Fitting an antibody to an ArnR1-like winged helix protein

How does an antibody grip a surface where acidic, basic and greasy side chains sit side by side? Charged groups are costly to pull out of water unless they find partners, while nonpolar ones need a close fit. This site on an ArnR1-like winged helix-turn-helix domain-containing protein from Opitutae poses both problems.

The target: MTPQKSQLAFQLKTLFMGSDGTIPESYARTVDKKQLAAWIKEGLIAHRRAEKLYALTPKGEARIK

The starting antibody Fv: VH: QVQLVQSGAEVKKPGSSVKVSCKASGYIFKSKSLHWVRQAPGQGLEWMGIILPRFGVAYYNQRFKGRVTITADESTSTAYMELSSLRSEDTAVYYCARMESRSEAFEYWGQGTLVTVSS VL: DIVMTQTPLSLSVTPGQPASISCRSSQSLLNDAGDNLLHWYLQKPGQSPQLLIYKASNRFSGVPDRFSGSGSGTDFTLKISRVEAEDVGVYYCMQTVDSPLTFGQGTKLEIK

Co-folded model of the target and the binder:
Amino acid sequence: MTPQKSQLAFQLKTLFMGSDGTIPESYARTVDKKQLAAWIKEGLIAHRRAEKLYALTPKGEARIK
Amino acid sequence: QVQLVQSGAEVKKPGSSVKVSCKASGYIFKSKSLHWVRQAPGQGLEWMGIILPRFGVAYYNQRFKGRVTITADESTSTAYMELSSLRSEDTAVYYCARMESRSEAFEYWGQGTLVTVSS
Amino acid sequence: DIVMTQTPLSLSVTPGQPASISCRSSQSLLNDAGDNLLHWYLQKPGQSPQLLIYKASNRFSGVPDRFSGSGSGTDFTLKISRVEAEDVGVYYCMQTVDSPLTFGQGTKLEIK
Repeated sequence: MTPQKSQLAFQLKTLFMGSDGTIPESYARTVDKKQLAAWIKEGLIAHRRAEKLYALTPKGEARIK
Repeated sequence: QVQLVQSGAEVKKPGSSVKVSCKASGYIFKSKSLHWVRQAPGQGLEWMGIILPRFGVAYYNQRFKGRVTITADESTSTAYMELSSLRSEDTAVYYCARMESRSEAFEYWGQGTLVTVSS
Repeated sequence: DIVMTQTPLSLSVTPGQPASISCRSSQSLLNDAGDNLLHWYLQKPGQSPQLLIYKASNRFSGVPDRFSGSGSGTDFTLKISRVEAEDVGVYYCMQTVDSPLTFGQGTKLEIK
């Protein structure tokens, strides 16, 4: 695992408490907005606006294993 | 084998409250949002609200603002929907449902709980 | 609120014949990832709703291939290539793009 992949996995694990986690928008406000946008663009998390939350996608779950 | 098992049917008088339970099994309860949807007899489906059990955070359809409270008890893996100041038009089947990450749709539904409001 | 309008509100179909149900939304249902957050459910008599199609065109596990979904943005269609007796019930579209989550009025499918 490359250092950049390892750091990404750690960041996602730390924020989402492992696979299939969800966090409310208010909990995510301490995360850099450019970082959130990058994770969404890569398909690692989804912003589920109707539910006011962010969630790991299956791709994101696979990345943090 | 995700299961959502709801409490039994209830008959209520106008002005009272009802609290419907939804016991979840087969998954990590706190890891997923849980929603409530109702359906009046012969009518369509109406979304009531959502809870994020890990955080105890709930959001509601504004049509029910002030009358609906959604809560969760992680120790029993059970969500609750309480509707107050009941009226006859609140007669409906109440469902809990779980939204899934891949589909972003309700893949699992409880069996429904009929609440009848009559004098 | 995003208004979801289904047409027709009822269908009566001879077994083996096709059926088509339209769902139109008052706003685009595309999310930031380019997915159409429009889903189709079937509620058979006396049962809870069951998922048929998610994100406009993806058939849910166990759903027969005679069901298909299409469309994008604000205009969506559910098609049943050959209606069977077990397809009887009410079909609902639902959006999960914005709060509150909203459903179409339902389309009741009956067998002639």

H: and L: mark the antibody's heavy and light chains, and unprefixed residues belong to the target. Numbering runs sequentially along each chain, not by an antibody scheme. Every structure and outcome here is computed, and none is measured. Each round mutates the current lead, initially the starting antibody, and only improvements carry forward.

1. L:Asp98, in CDR-L3, only grazes Ala50. Should we expect L:p.Asp98Phe to leave binding intact, or change it? Leave it intact, the prediction says. The ring also just brushes Ala50, so this position seems too peripheral for the lost charge to matter.

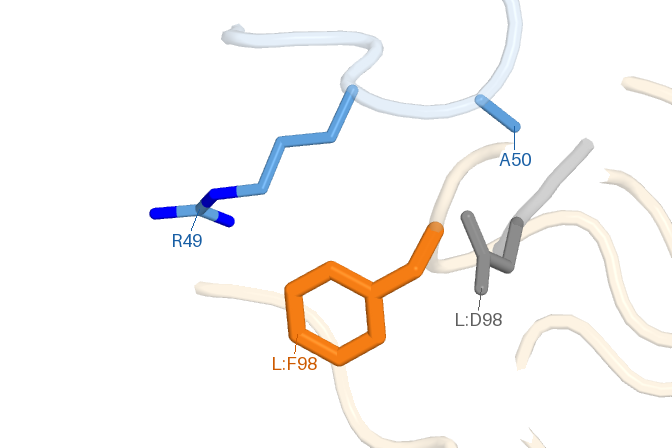
L:p.Asp98Phe near Arg49 and Ala50, with the old side chain gray, the new one orange and target residues blue. Only one of the repeated predictions is pictured each time, with dashes for its possible hydrogen bonds; the text follows the consensus of the predictions, so the two can differ.

2. H:Lys32, in CDR-H1, rests against Asp20 in a target loop and forms a salt bridge with it. What is the expected affinity change for H:p.Lys32Arg? None to speak of. Arginine keeps both interactions and adds a hydrogen bond to the Asp20 backbone, but either positive side chain apparently serves.

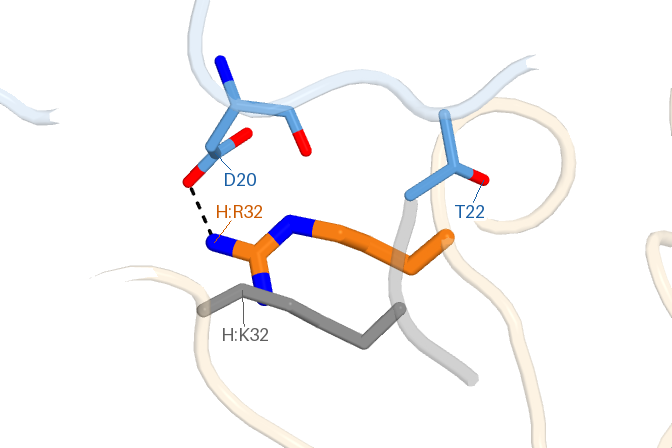
H:p.Lys32Arg beside Asp20 and Thr22.

3. L:Ser99, in CDR-L3, sits against Ala50. Would L:p.Ser99Phe hurt the antibody's grip? No, predicted binding holds steady. Phenylalanine touches Ala50 and Lys52, and the pose shifts. Gains elsewhere, including a salt bridge from H:Arg54 to Asp20, may be offset by lost packing around Glu51.

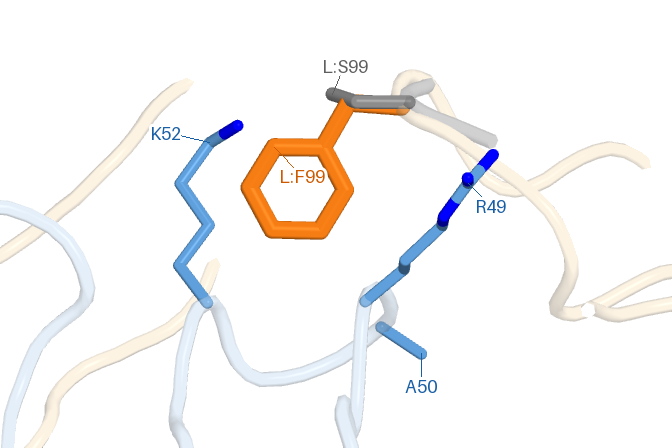
L:p.Ser99Phe with Arg49, Ala50 and Lys52, the old binder laid onto the new pose.

4. H:Arg102, in CDR-H3, hardly reaches Pro58. Is binding preserved with H:p.Arg102Thr? Yes, it is predicted to be essentially preserved. Threonine makes the same glancing contact, and H:Tyr59 slips off Glu51 without evident cost. The arginine probably contributes little.

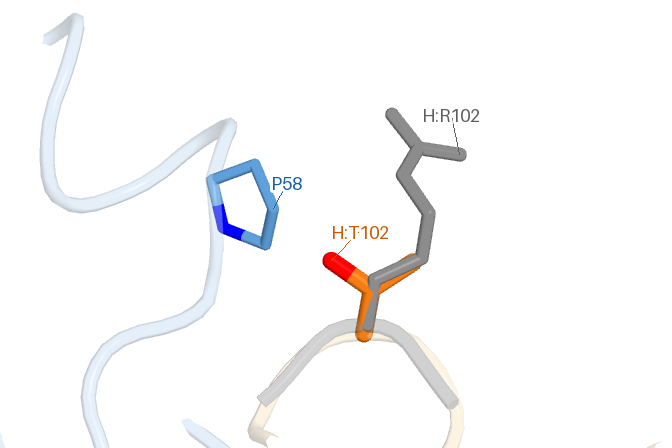
H:p.Arg102Thr near Pro58.

5. H:Val57, in CDR-H2, has no lasting contact with the target. Is H:p.Val57Glu an upgrade over the current lead? Yes, it is a predicted upgrade, and it carries forward. Glutamate lies against Pro24 and hydrogen-bonds to Ser26, although H:Tyr59 leaves Glu51. The longer reach and polar tip likely put an idle position to work.

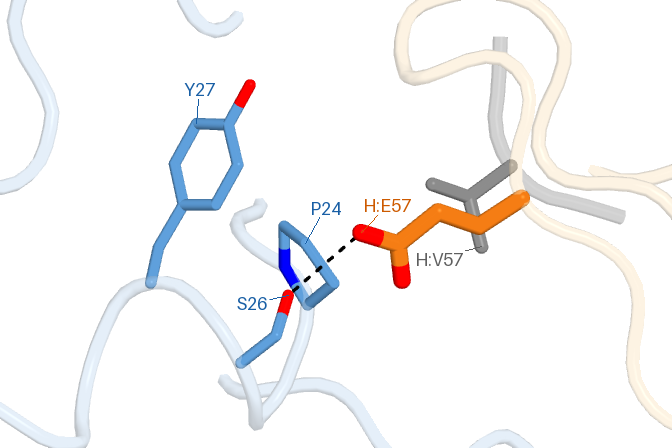
H:p.Val57Glu with Pro24, Ser26 and Tyr27.

6. L:Leu101, in CDR-L3, presses against Ala50. Should we expect L:p.Leu101Val to change binding? Yes, for the better in the prediction, and this variant becomes the current lead. Valine only skims Ala50, so the contacts alone do not explain the gain. Relief of crowding is one possibility.

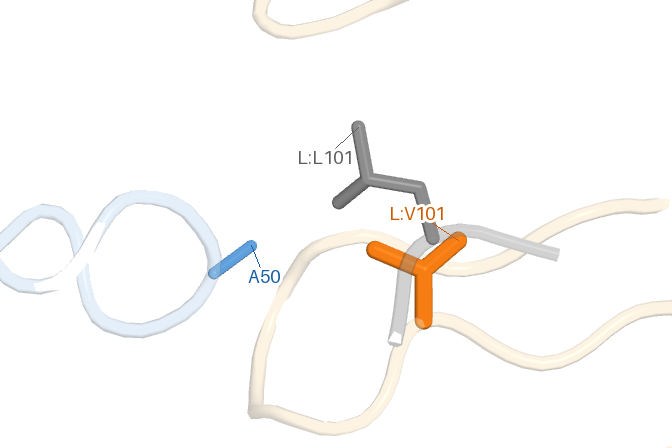
L:p.Leu101Val beside Ala50.

7. H:Arg54, in CDR-H2, packs against Asp20 and forms a salt bridge with it, while L:Thr96, in CDR-L3, grazes Ala50. What is the expected affinity change for H:p.Arg54Tyr with L:p.Thr96Phe? A large decrease. Tyrosine lies against Gly18 and Ser19 instead, leaving H:Lys32 to pair with Asp20, and phenylalanine meets Ala50 and Glu51. Losing the arginine or crowding Glu51 could be responsible, but the two cannot be separated here.

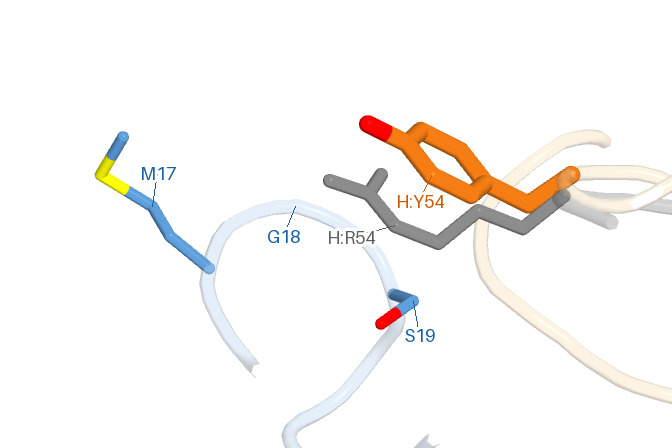
H:p.Arg54Tyr with Met17, Gly18 and Ser19, the old binder laid onto the new pose.

8. H:Ser33, in CDR-H1, hydrogen-bonds to Glu51. Would H:p.Ser33Lys hurt the grip? Yes, it sharply weakens predicted binding. Lysine settles on Leu53 rather than pairing with Glu51, which bonds to H:His35 instead. Both H:Leu52 and H:Phe55 lose touch with Leu53, suggesting that a long, charged side chain disrupts this nonpolar patch.

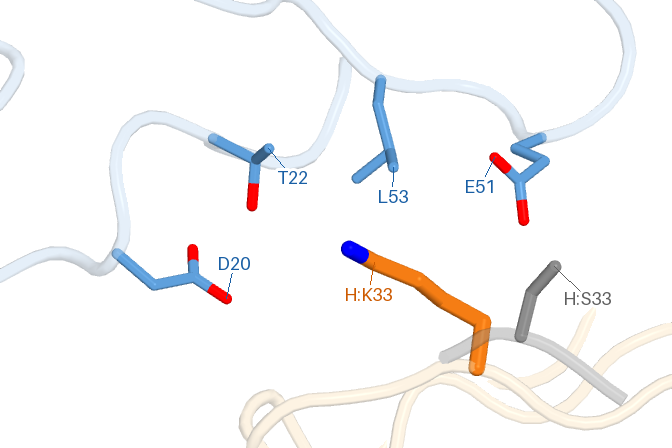
H:p.Ser33Lys among Asp20, Thr22, Glu51 and Leu53.

9. H:Ile50, in CDR-H2, leans on Glu51. Is binding preserved with H:p.Ile50Arg? No, it is predicted to fall. Arginine hydrogen-bonds to the Glu51 backbone without forming a salt bridge, and packing elsewhere is reshuffled. It likely trades a useful nonpolar contact for a poorly compensated charge.

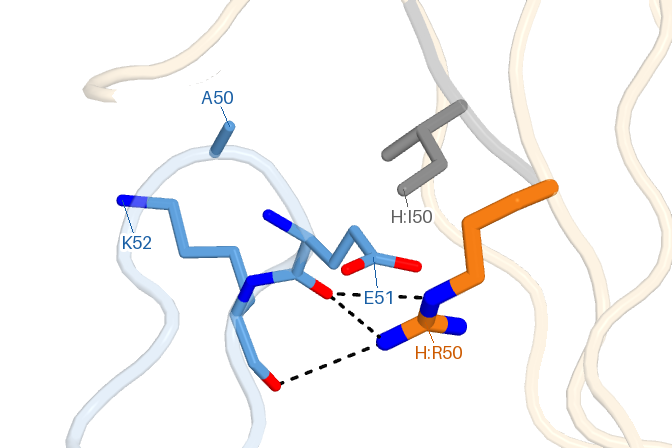
H:p.Ile50Arg with Ala50, Glu51 and Lys52.

10. H:Met99, in CDR-H3, lies against Glu51, and L:Thr96 brushes Ala50. Is H:p.Met99Lys with L:p.Thr96His an upgrade? No, it is a steep predicted downgrade. The antibody cannot be placed reliably on the target, so there are no new contacts to interpret. A buried charge or extra bulk might be the trouble, but neither mutation can be singled out.

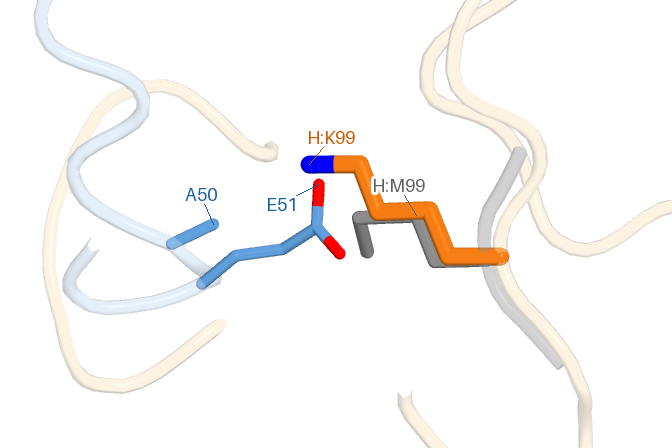
H:p.Met99Lys near Ala50 and Glu51, the variant laid onto the earlier design's pose.

11. H:Ser101, in CDR-H3, hydrogen-bonds to Arg48. Should we expect H:p.Ser101Arg to leave binding intact? Yes, modelled binding stays about level. Arginine bonds to the Asp20 backbone and holds Arg48 through its own backbone, while H:Glu100 and H:Glu104 also engage Arg48. These polar contacts may only repay the cost of displacing water.

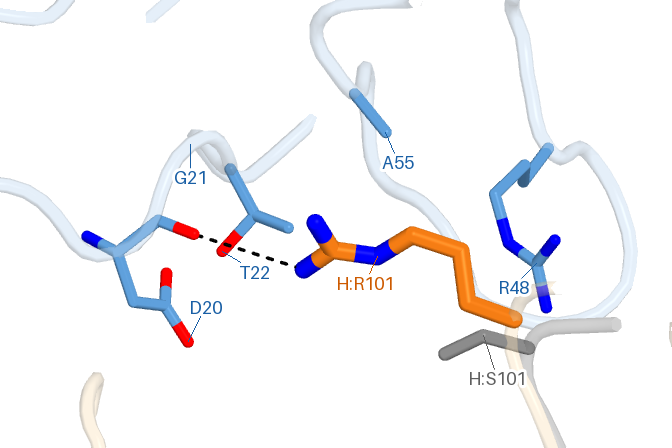
H:p.Ser101Arg with Asp20, Gly21, Thr22, Arg48 and Ala55.

12. H:Leu52, in CDR-H2, nestles against Leu53 on a target strand. What is the expected affinity change for H:p.Leu52Trp? A decrease. Tryptophan reaches both Pro24 and Leu53, but H:Phe55 loses its own contact with Leu53. The big ring probably gets in its neighbor's way.

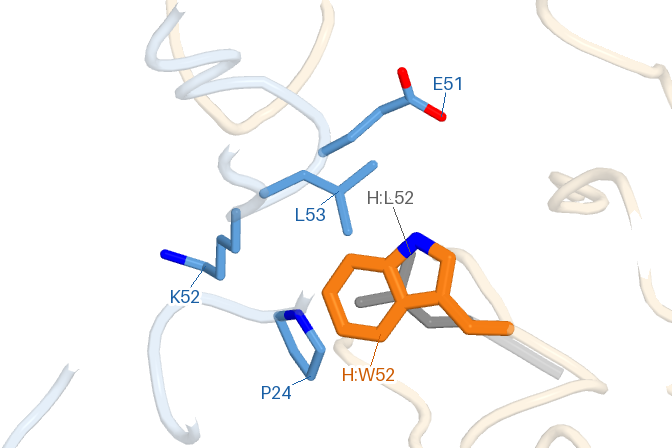
H:p.Leu52Trp among Pro24, Glu51, Lys52 and Leu53.

13. H:Arg54 meets Asp20 through packing and a salt bridge. Would H:p.Arg54Lys loosen the grip? No, binding is expected to hold steady. Lysine gives up the packing but keeps the salt bridge, which suggests that charge matters more here than exact shape.

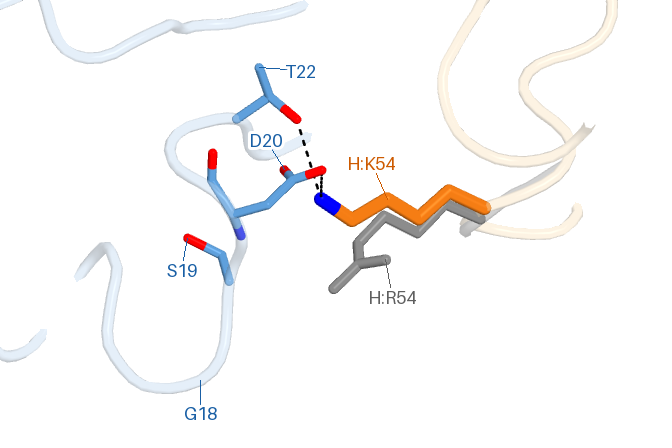
H:p.Arg54Lys with Gly18, Ser19, Asp20 and Thr22.

14. H:Ser101 still makes its hydrogen bond to Arg48 in the current lead. Is binding preserved with H:p.Ser101Asp? Yes, the prediction is essentially unchanged. Aspartate rests against Arg48 and forms a salt bridge with it. Since neutral, positive and negative side chains fare alike, this position seems indifferent to charge.

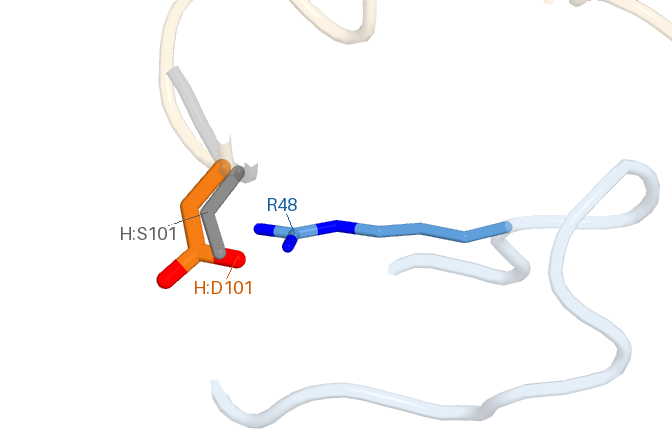
H:p.Ser101Asp beside Arg48.

15. H:Ser33 hydrogen-bonds to Glu51, while H:Phe55, in CDR-H2, covers Ile23, Pro24, Tyr27 and Leu53. Is H:p.Ser33Pro with H:p.Phe55Tyr an upgrade? Yes, predicted binding improves, and both join the current lead. Proline packs against Glu51, which now hydrogen-bonds to H:His35. Tyrosine keeps Pro24 and Tyr27, lets go of Ile23 and Leu53, and bonds to the Thr22 backbone. The compact proline, the new hydroxyl or both could account for the gain.

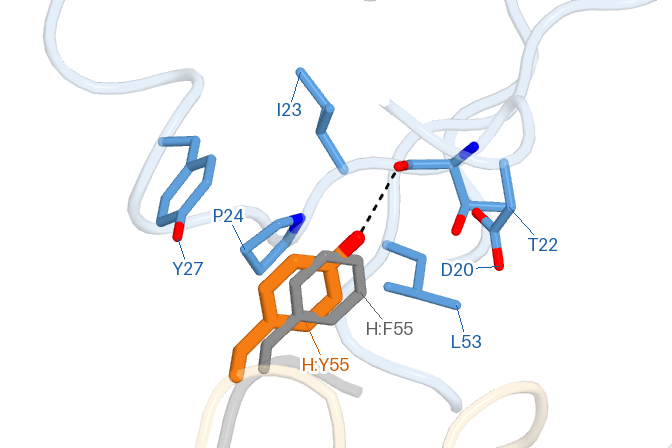
H:p.Phe55Tyr with Asp20, Thr22, Ile23, Pro24, Tyr27 and Leu53.

16. H:Tyr59, in CDR-H2, lies against Lys52. Should we expect H:p.Tyr59Glu to leave binding intact, or change it? Change it, for the worse in the prediction. Glutamate still touches Lys52 but forms no salt bridge. A broad ring may suit the lysine's hydrocarbon stem better than a carboxylate does.

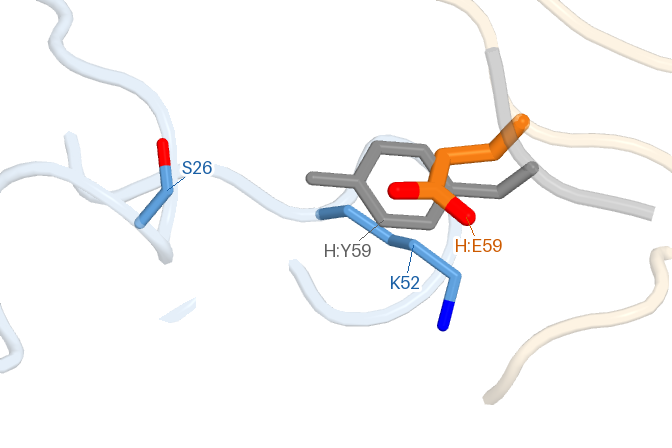
H:p.Tyr59Glu near Ser26 and Lys52.

17. H:Leu52 remains tucked against Leu53. What is the expected affinity change for H:p.Leu52Gly? A large decrease. Glycine makes no stable contact, H:Tyr55 loses Thr22 and Tyr27, and H:Arg54 no longer packs against Asp20. Removing the side chain probably leaves a cavity and loosens the surrounding loop.

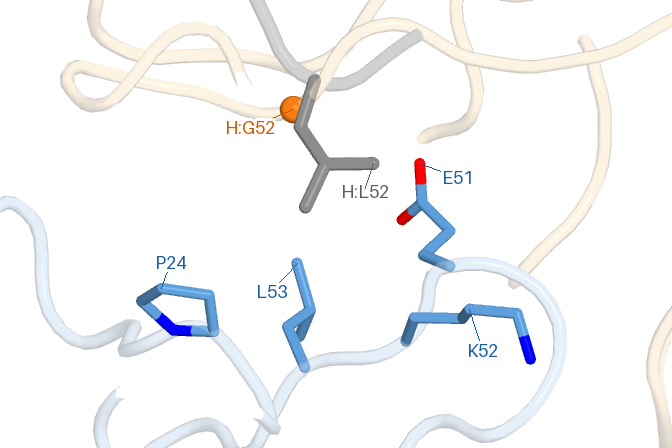
H:p.Leu52Gly among Pro24, Glu51, Lys52 and Leu53.

The best design overall is the lead from round 15, carrying H:p.Ser33Pro, H:p.Phe55Tyr, H:p.Val57Glu and L:p.Leu101Val. It is predicted to bind far better than the start, and its interface is modelled with confidence.

Its sequence: VH: QVQLVQSGAEVKKPGSSVKVSCKASGYIFKSKPLHWVRQAPGQGLEWMGIILPRYGEAYYNQRFKGRVTITADESTSTAYMELSSLRSEDTAVYYCARMESRSEAFEYWGQGTLVTVSS VL: DIVMTQTPLSLSVTPGQPASISCRSSQSLLNDAGDNLLHWYLQKPGQSPQLLIYKASNRFSGVPDRFSGSGSGTDFTLKISRVEAEDVGVYYCMQTVDSPVTFGQGTKLEIK

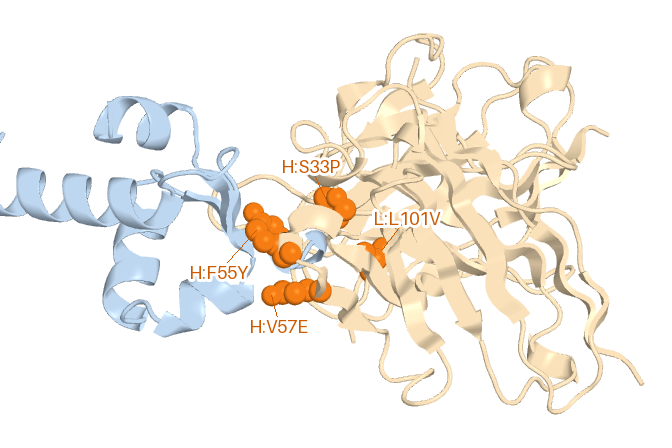
The whole final complex, with the target pale blue, the binder pale orange and side chains that differ from the start as orange spheres.

So what does this target want? The predictions favor an interface carried mainly by the heavy chain, especially CDR-H2. H:Leu52 supplies a medium-sized nonpolar partner for Leu53, outperforming both tryptophan and glycine. H:Glu57 reaches Pro24 and Ser26, and the ring of H:Tyr59 rests on Lys52. Either arginine or lysine at H:54 can pair with Asp20. H:Tyr55, spanning Thr22, Pro24 and Tyr27, is favored in combination with H:Pro33.

Around Glu51, the predictions favor nonpolar packing from H:Pro33, H:Ile50 and H:Met99, with a hydrogen bond from H:His35. Beside Ala50, they prefer valine to leucine at L:101. The substitutions tried at L:98, L:99, H:32, H:101 and H:102 make little difference, even when they add contacts.

Above all, the predictions argue against adding a charge just because its opposite is nearby. Every variant that puts lysine or arginine at a position touching Glu51 fares worse, as does glutamate at H:59 facing Lys52. Larger residues at L:96 also deserve caution, though they appear only alongside other mutations. At this site, fit appears to come before charge matching.